The target is an Smr/MutS family protein from Rhodospirillales, possibly a single domain of it.

Target sequence: MGESAGIDKRTHDRFRRGRMAIDGRLDLHGMTRERAHQALALFLHRAYERGARCVLVVTGKGTGREGGGVLRRDVPLWLNQAGLRGLVLSFTHAQIRDGGEGALYVLVRRRREGREGSASGSGPGRGSGRARGR

Starting binder sequence: DVYINPDTGDEEYEDMYEFLERHLEMLAEELASEEFSAEERRRIERLMQEYMKNLEKLRKLMEERERRKQ

Computed backbone of the complex, before any changes:
Amino acid sequence: MGESAGIDKRTHDRFRRGRMAIDGRLDLHGMTRERAHQALALFLHRAYERGARCVLVVTGKGTGREGGGVLRRDVPLWLNQAGLRGLVLSFTHAQIRDGGEGALYVLVRRRREGREGSASGSGPGRGSGRARGR
Amino acid sequence: DVYINPDTGDEEYEDMYEFLERHLEMLAEELASEEFSAEERRRIERLMQEYMKNLEKLRKLMEERERRKQ
Repeated sequence: MGESAGIDKRTHDRFRRGRMAIDGRLDLHGMTRERAHQALALFLHRAYERGARCVLVVTGKGTGREGGGVLRRDVPLWLNQAGLRGLVLSFTHAQIRDGGEGALYVLVRRRREGREGSASGSGPGRGSGRARGR
Repeated sequence: DVYINPDTGDEEYEDMYEFLERHLEMLAEELASEEFSAEERRRIERLMQEYMKNLEKLRKLMEERERRKQ
């Protein structure tokens, strides 16, 4: 029988204290629907380019406006639409201390690091020189 | 709400699992360490159930991936 479960607890406690910080924050509350959509798109593209992992998007609770909670309702839909869906792996409501139902944690897709070495070291043609004009 | 992008690749399952698992743990610690109204407690427990359902979904997807490699 395997009985290594007890050792894992101490290792997990150390990792839990320092894992997965919030790499960015965007506050959309109070914005119009159209402006919020544009701000979200720009923010997520920048997060993706920087290699951010988890970001916080504040939508607000929607009190005070007719319809109440338009951004809270619409932002999850936008994250799932074709324009942004390719940048997002997951999202969930934030903890209460981070805004609860008025905020989302968003996991940004890991940018494919194409820096796994330049495998183009092969010389397909000897003497196939290419003059690089200036 | 808890959302998992269905268009992700097999290798991204671990990233999503870690994300959800970590936030579920933090939510459980919050529930245990603070006092909430009955309404807030129900909301938190419902959210934790959503996390668990999605973690189970990811676990099955990862198991299926492992079977395909066998």

Nothing here has been tested at the bench: the structures and the effects on binding are all a model's predictions.

## Design 1: Asp15Tyr

Asp15Tyr, in the binder's first helix, is predicted to be severely damaging. Asp15 forms salt bridges with the target's Arg53 and Arg110, whereas with tyrosine the model cannot place the binder reliably. A bulky, neutral ring is probably a poor substitute for a compact carboxylate between arginines. The starting sequence remains the incumbent, the best design so far and the basis for the next mutation.

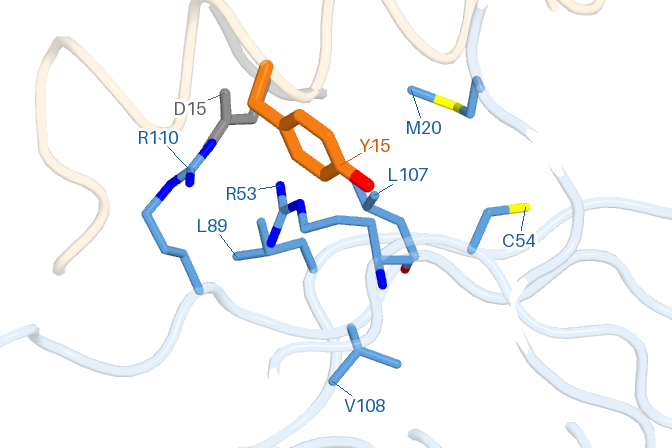
Asp15Tyr, overlaid on the earlier design's pose near Arg53 and Arg110, with the old side chain in gray, the new one in orange and target residues in blue. The close-ups each come from a single predicted structure, whose polar contacts are dashed; only those that persist from model to model count as bonds in the text.

## Design 2: Met26Gln

With Met26Gln, also in the first helix, the design is more likely to bind, by the model. Met26 rests against the target's Gln95 and hydrogen-bonds to it through its own backbone. Glutamine keeps that bond, lies against the target's Gly18 and Arg19, and adds a hydrogen bond to the Gly18 backbone. An amide plausibly suits this loop's exposed backbone better than a thioether does. This design becomes the incumbent.

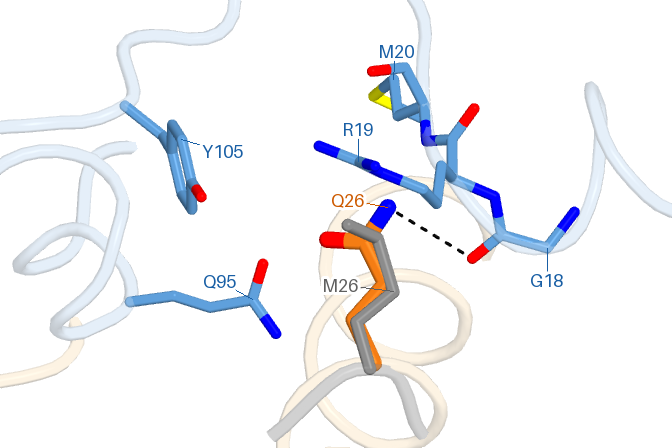
Met26Gln with the target's Gly18, Arg19, Met20 and Gln95.

## Design 3: Glu30Ala

Glu30Ala is predicted to be highly damaging. One helical turn beyond Gln26, the binder's Glu30 leans on the target's Gln95, and trimming it to alanine leaves no dependable model of the complex. That modest contact hardly explains so large an effect, although the target's Arg97 is nearby and the lost negative charge may matter. Glu30 stays.

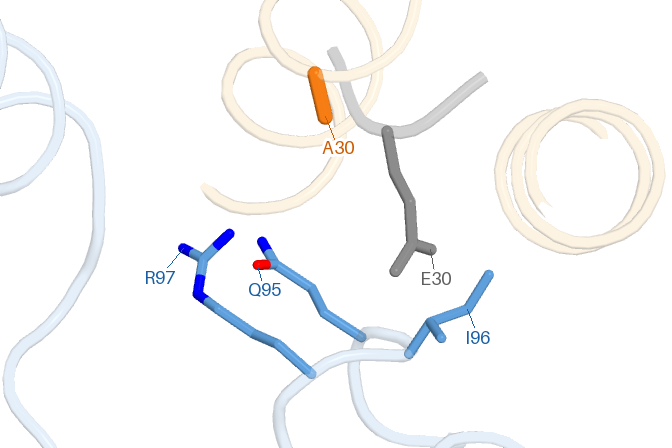
Glu30Ala beside the target's Gln95, Ile96 and Arg97.

## Design 4: Phe19Ile

By the model, Phe19Ile makes the design far less likely to bind. From the first helix, Phe19 settles against the target's Met20 and a strand surface formed by Cys54, Ser90, Phe91, Thr92, Tyr105, Val106 and Leu107. With isoleucine, the binder's position becomes uncertain. Hydrophobicity alone is evidently not enough, perhaps because a shorter, branched side chain cannot cover the surface as a flat ring does. Phe19 is retained.

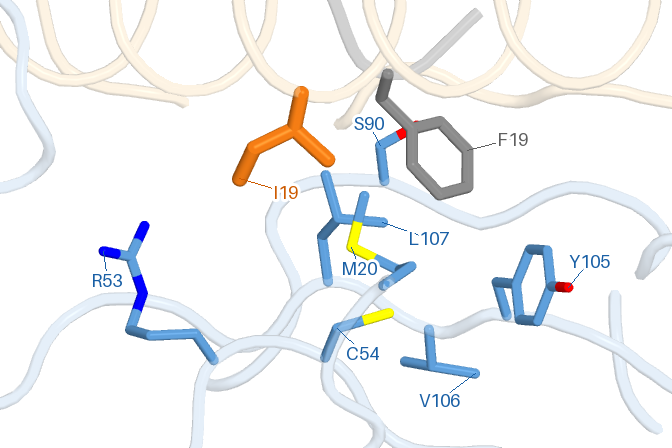
Phe19Ile among target residues including Met20, Cys54, Tyr105 and Leu107.

## Design 5: Asp7Gln

The mutation Asp7Gln is predicted to be damaging. Asp7, in the loop after the binder's strand, makes a salt bridge with the target's Arg85, while Gln7 offers only a hydrogen bond from its backbone to the target's Arg109. Elsewhere, the binder's Glu34 pairs with the target's Arg97, and Gln26 loses its bond to Gly18. The new contacts apparently do not repay these losses, and the incumbent stands.

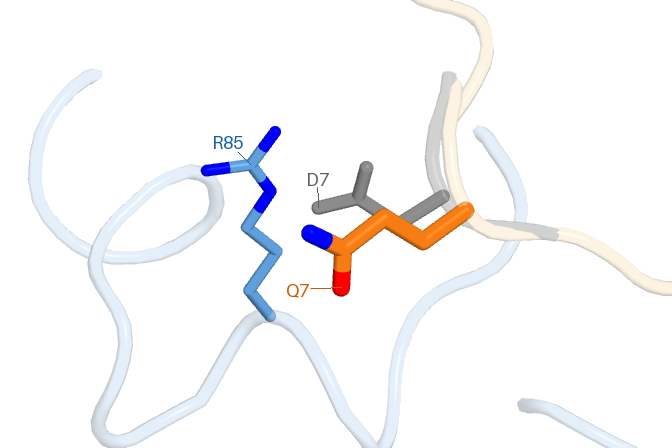
Asp7Gln next to the target's Arg85.

## Design 6: Tyr3Ile

Tyr3Ile, in the binder's strand, leaves the design less likely to bind, by the model. Tyr3 lies against the target's Asn80 and Phe91 and hydrogen-bonds to Asn80, while its backbone bonds to Ser90 and Phe91. Isoleucine merely grazes the target's Leu89 and Ser90.

The binder's Tyr51 gains a bond to the target's His93 backbone, but its Asp1, Gln26 and Glu30 each lose a contact. Although isoleucine generally favors strands, the aromatic ring seems to help seat this one, and Tyr3 is kept.

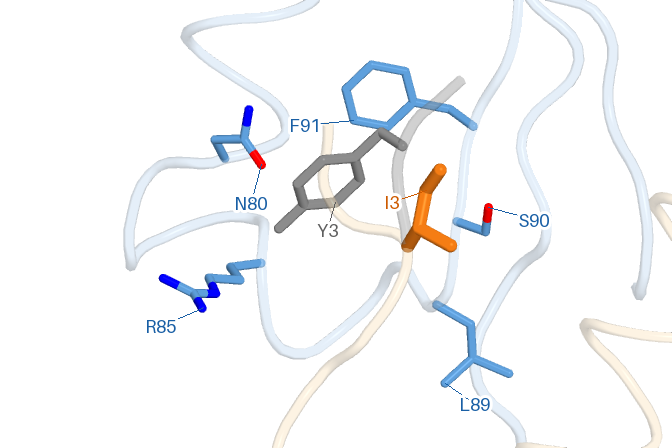
Tyr3Ile with the target's Asn80, Leu89, Ser90 and Phe91.

## Design 7: Glu12Leu

For Glu12Leu, the prediction is severely damaging. Glu12, early in the first helix, touches the target's Leu89 and Arg109 and forms a salt bridge with the arginine. The leucine variant yields no trustworthy docked arrangement. Leucine could in principle sit against Leu89, so the missing charge is the likelier cause. The incumbent is unchanged.

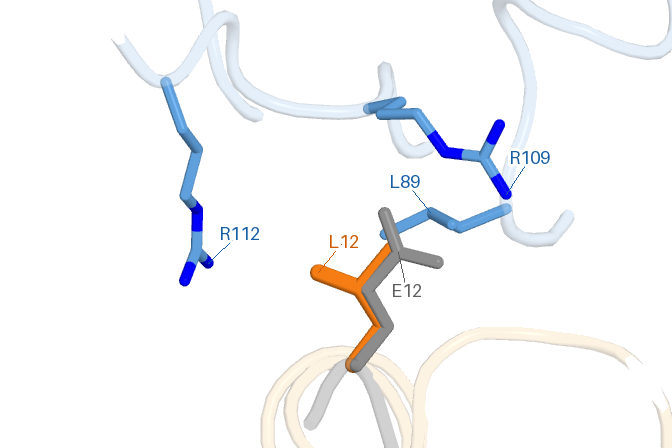
Glu12Leu, overlaid on the earlier design's pose, near the target's Leu89, Arg109 and Arg112.

## Design 8: Glu11Asp

Glu11Asp is predicted to be strongly advantageous. Neither residue makes a persistent contact with the target, and the binder's Gln26 even loses its bond to Gly18, so the contacts do not account for the gain. Aspartate keeps the charge and often stabilizes the start of a helix, where this position lies, but that explanation is conjecture. The new incumbent carries Asp11 and Gln26.

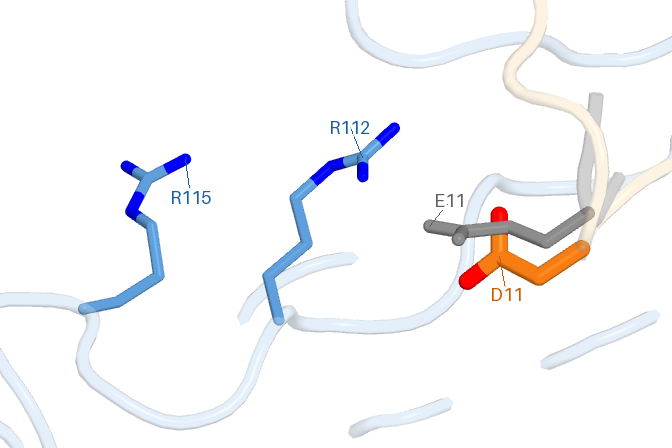
Glu11Asp with the target's Arg112 and Arg115.

## Design 9: Glu30Lys

The Glu30Lys design is much less likely to bind, by the model. In the current incumbent, Glu30 nestles against the target's Gln95 and Ile96, hydrogen-bonds to the backbone of Ile96 and Arg97, and forms a salt bridge with Arg97. Lysine instead brings a positive charge close to that arginine.

The binder's Phe36 and Arg43 also let go of the target's Ile96 and Glu101, respectively, while its Asp11 gains a salt bridge with Arg112 and its Leu27 meets Gln95. Together with the alanine result, this suggests that the carboxylate itself is needed, and Glu30 remains.

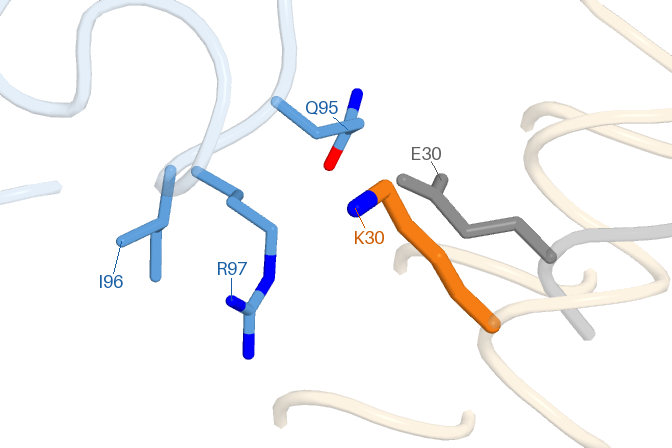
Glu30Lys near the target's Gln95, Ile96 and Arg97.

## Design 10: Ile44Phe

In the binder's second helix, Ile44Phe is predicted to be damaging. Ile44 only brushes the target's Ile96, and phenylalanine makes fuller contact with it. However, the binder's Glu30 loses its hydrogen bonds to the backbone of Ile96 and Arg97, although it now rests against Arg97. The larger ring may buy its contact by disturbing a more valuable polar network. Ile44 is kept.

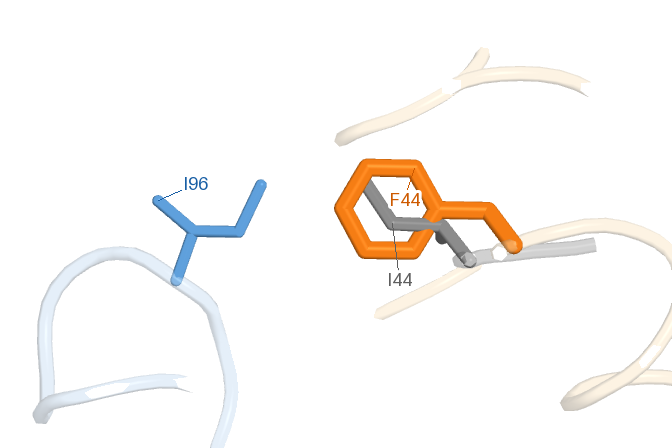
Ile44Phe beside the target's Ile96.

## Design 11: Asp1Met

Asp1Met, at the binder's N-terminus, is predicted to be advantageous. Asp1 holds the target only by a backbone-to-backbone hydrogen bond with His93. Methionine preserves it, adds another bond from its backbone to His93, and lays its side chain across the target's Pro76, Phe91 and His93. A flexible, nonpolar chain probably suits these rings better than a carboxylate.

Farther away, the binder's Gln26 gains hydrogen bonds to the target's Gln95 and Met20 backbone, and Leu27 reaches Gln95. Met1 joins Asp11 and Gln26 in the incumbent.

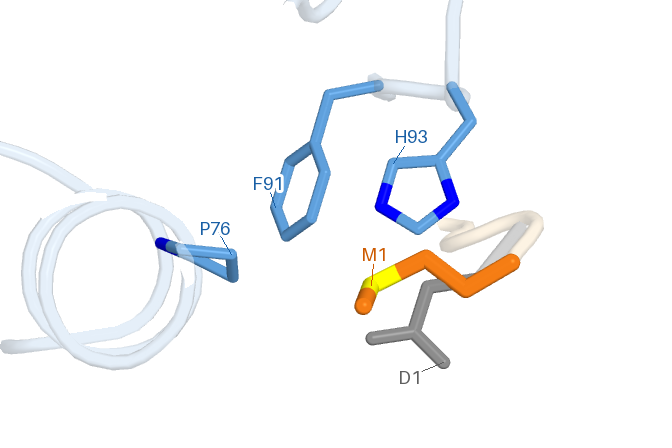
Asp1Met with the target's Pro76, Phe91 and His93.

## Design 12: Met1Gln

By the model, the design with Met1Gln is less likely to bind. Glutamine retains the backbone-to-backbone bond with the target's His93, but gives up methionine's additional bond and its contacts with Pro76, Phe91 and His93. Since glutamine is similar in length and neither it nor aspartate engages this patch, nonpolar character appears to be what counts. Met1 stays.

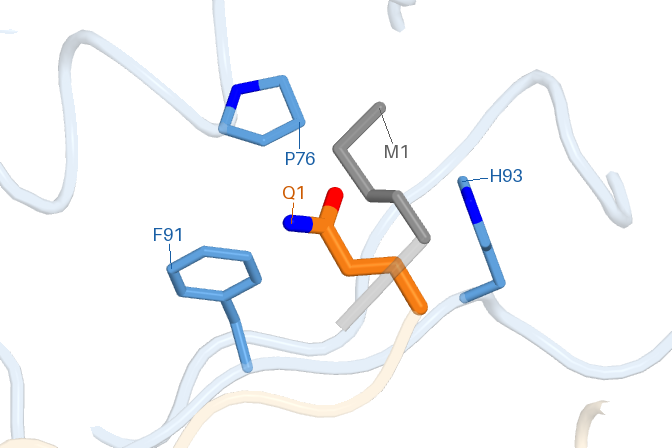
Met1Gln with the target's Pro76, Phe91 and His93.

## Design 13: Leu27Phe

The model predicts Leu27Phe to be damaging. Leu27, in the first helix, rests on the target's Gln95, and phenylalanine touches both Gln95 and Ala94. No contact is lost, so the reason is unclear; the rigid ring may simply fit less comfortably. A broader footprint is no guarantee of improvement, and the incumbent keeps leucine.

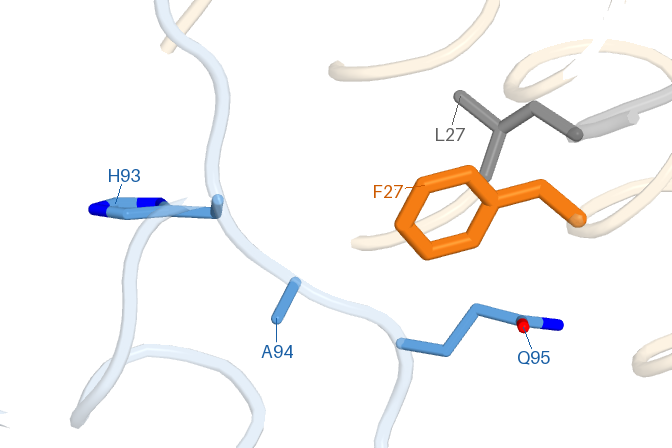
Leu27Phe alongside the target's His93, Ala94 and Gln95.

## Design 14: His23Met

His23Met makes binding less likely, by the model. Histidine and methionine both contact the target's Met20 and Tyr105, but in the variant the binder's Phe19, a helical turn away, loses touch with the target's Val106. The histidine ring may help to position that aromatic anchor, though the evidence is indirect. His23 is retained.

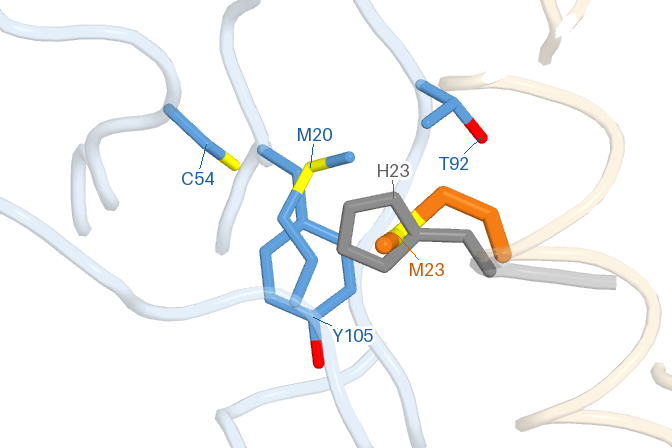
His23Met with the target's Met20, Cys54, Thr92 and Tyr105.

## Design 15: Glu29Tyr

Glu29Tyr is predicted to be tolerated, leaving the design about level with the incumbent. Glu29, in the first helix, scarcely reaches the target's Phe15, whereas tyrosine sits against it. Meanwhile, the binder's Gln26 loses its hydrogen bonds to the target's Gln95 and Met20 backbone. The aromatic gain and polar losses may cancel, and the mutation is not carried forward.

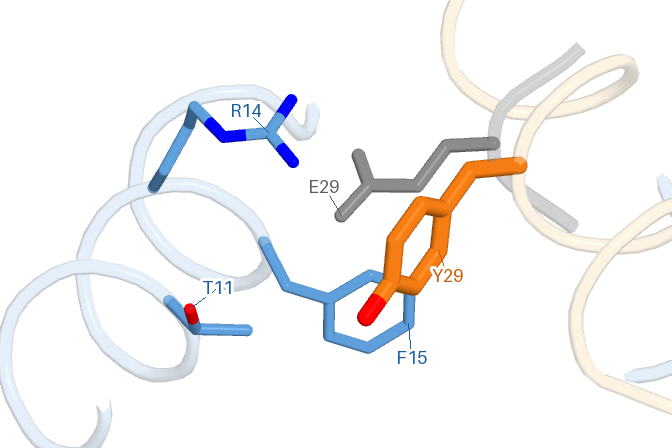
Glu29Tyr near the target's Thr11, Arg14 and Phe15.

## Design 16: Arg22Lys

With Arg22Lys, the design is about as likely to bind as the incumbent, by the model. From the first helix, Arg22 hydrogen-bonds to the backbone of the target's Gly18 and Arg19 and lies against Met20. Lysine keeps the charge but makes no lasting contact. The arginine's bonds may therefore be worth little, as is common where water competes for them. With nothing gained, Arg22 stays.

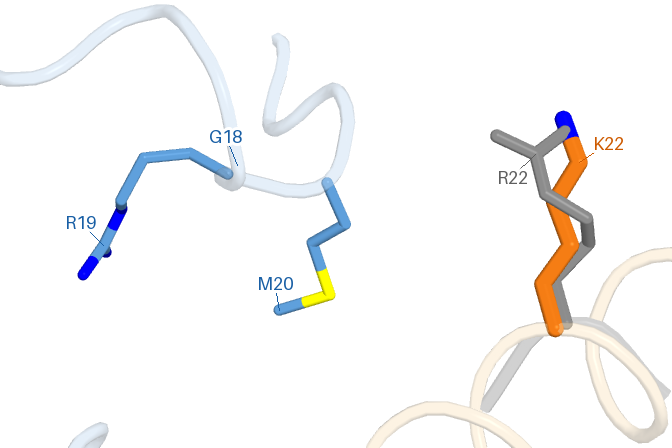
Arg22Lys beside the target's Gly18, Arg19 and Met20.

## Design 17: Tyr51Arg

Tyr51Arg, in the second helix, is predicted to be very damaging. Tyr51 both presses against the target's Thr92 and hydrogen-bonds to it. Arginine still bonds to Thr92 and adds a bond to the His93 backbone, but lacks the ring's close fit.

The binder's N-terminus also rearranges: Met1 exchanges its hydrogen bonds with His93 for one with Thr92, Val2 leaves Thr92, and Tyr3 gains contact with the target's Ser90. Tyrosine may thus brace the strand pairing, and it is kept.

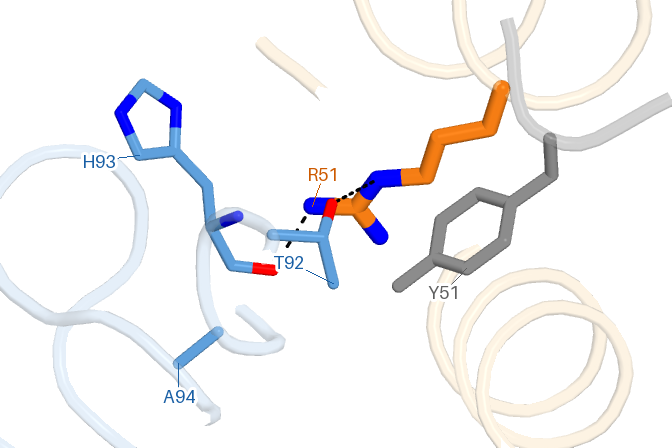
Tyr51Arg with the target's Thr92, His93 and Ala94.

## The best design

The best design overall is Design 11, which combines Asp1Met, Glu11Asp and Met26Gln. By the model, it is far more likely to bind than the starting sequence, and its interface is predicted with confidence.

Final binder sequence: MVYINPDTGDDEYEDMYEFLERHLEQLAEELASEEFSAEERRRIERLMQEYMKNLEKLRKLMEERERRKQ

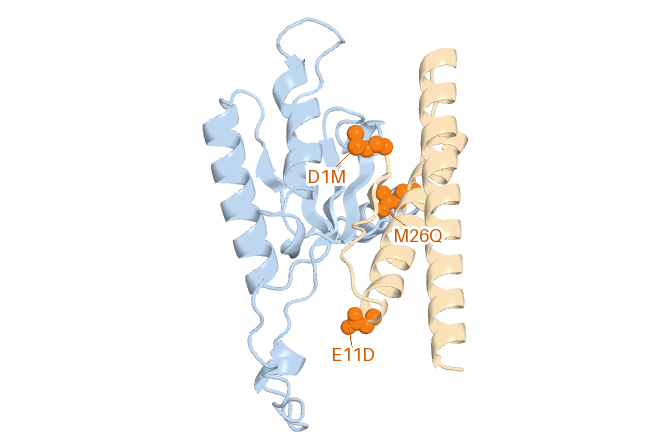
The whole final complex, with the target in pale blue, the binder in pale orange and side chains that differ from the start as orange spheres.

## What this target wants

The predictions favor a binder that pairs a short strand with the target's Leu89 to His93 segment and sets an aromatic anchor on the adjoining surface. Phe19 is that anchor, with His23 beside it, while Tyr3 meets the target's Phe91 and Tyr51 its Thr92. At the N-terminus, nonpolar methionine is preferred over aspartate or glutamine for covering the target's Pro76, Phe91 and His93.

Around this core, the predictions favor acidic side chains facing the target's arginines: Asp7 for Arg85, Glu12 for Arg109, Asp15 for Arg53 and Arg110, and Glu30 for Arg97. Glutamine at binder position 26 can bridge the target's Met20 backbone and Gln95. Aspartate is strongly preferred over glutamate at position 11, for reasons the contacts do not reveal, while positions 22 and 29 allow some latitude.

The changes to avoid, by the model, are neutralizing or reversing the charge of those arginine-facing acids, replacing the rings at binder positions 3, 19, 23 and 51 with nonaromatic side chains, and enlarging Leu27 or Ile44 to phenylalanine merely to touch more of the target.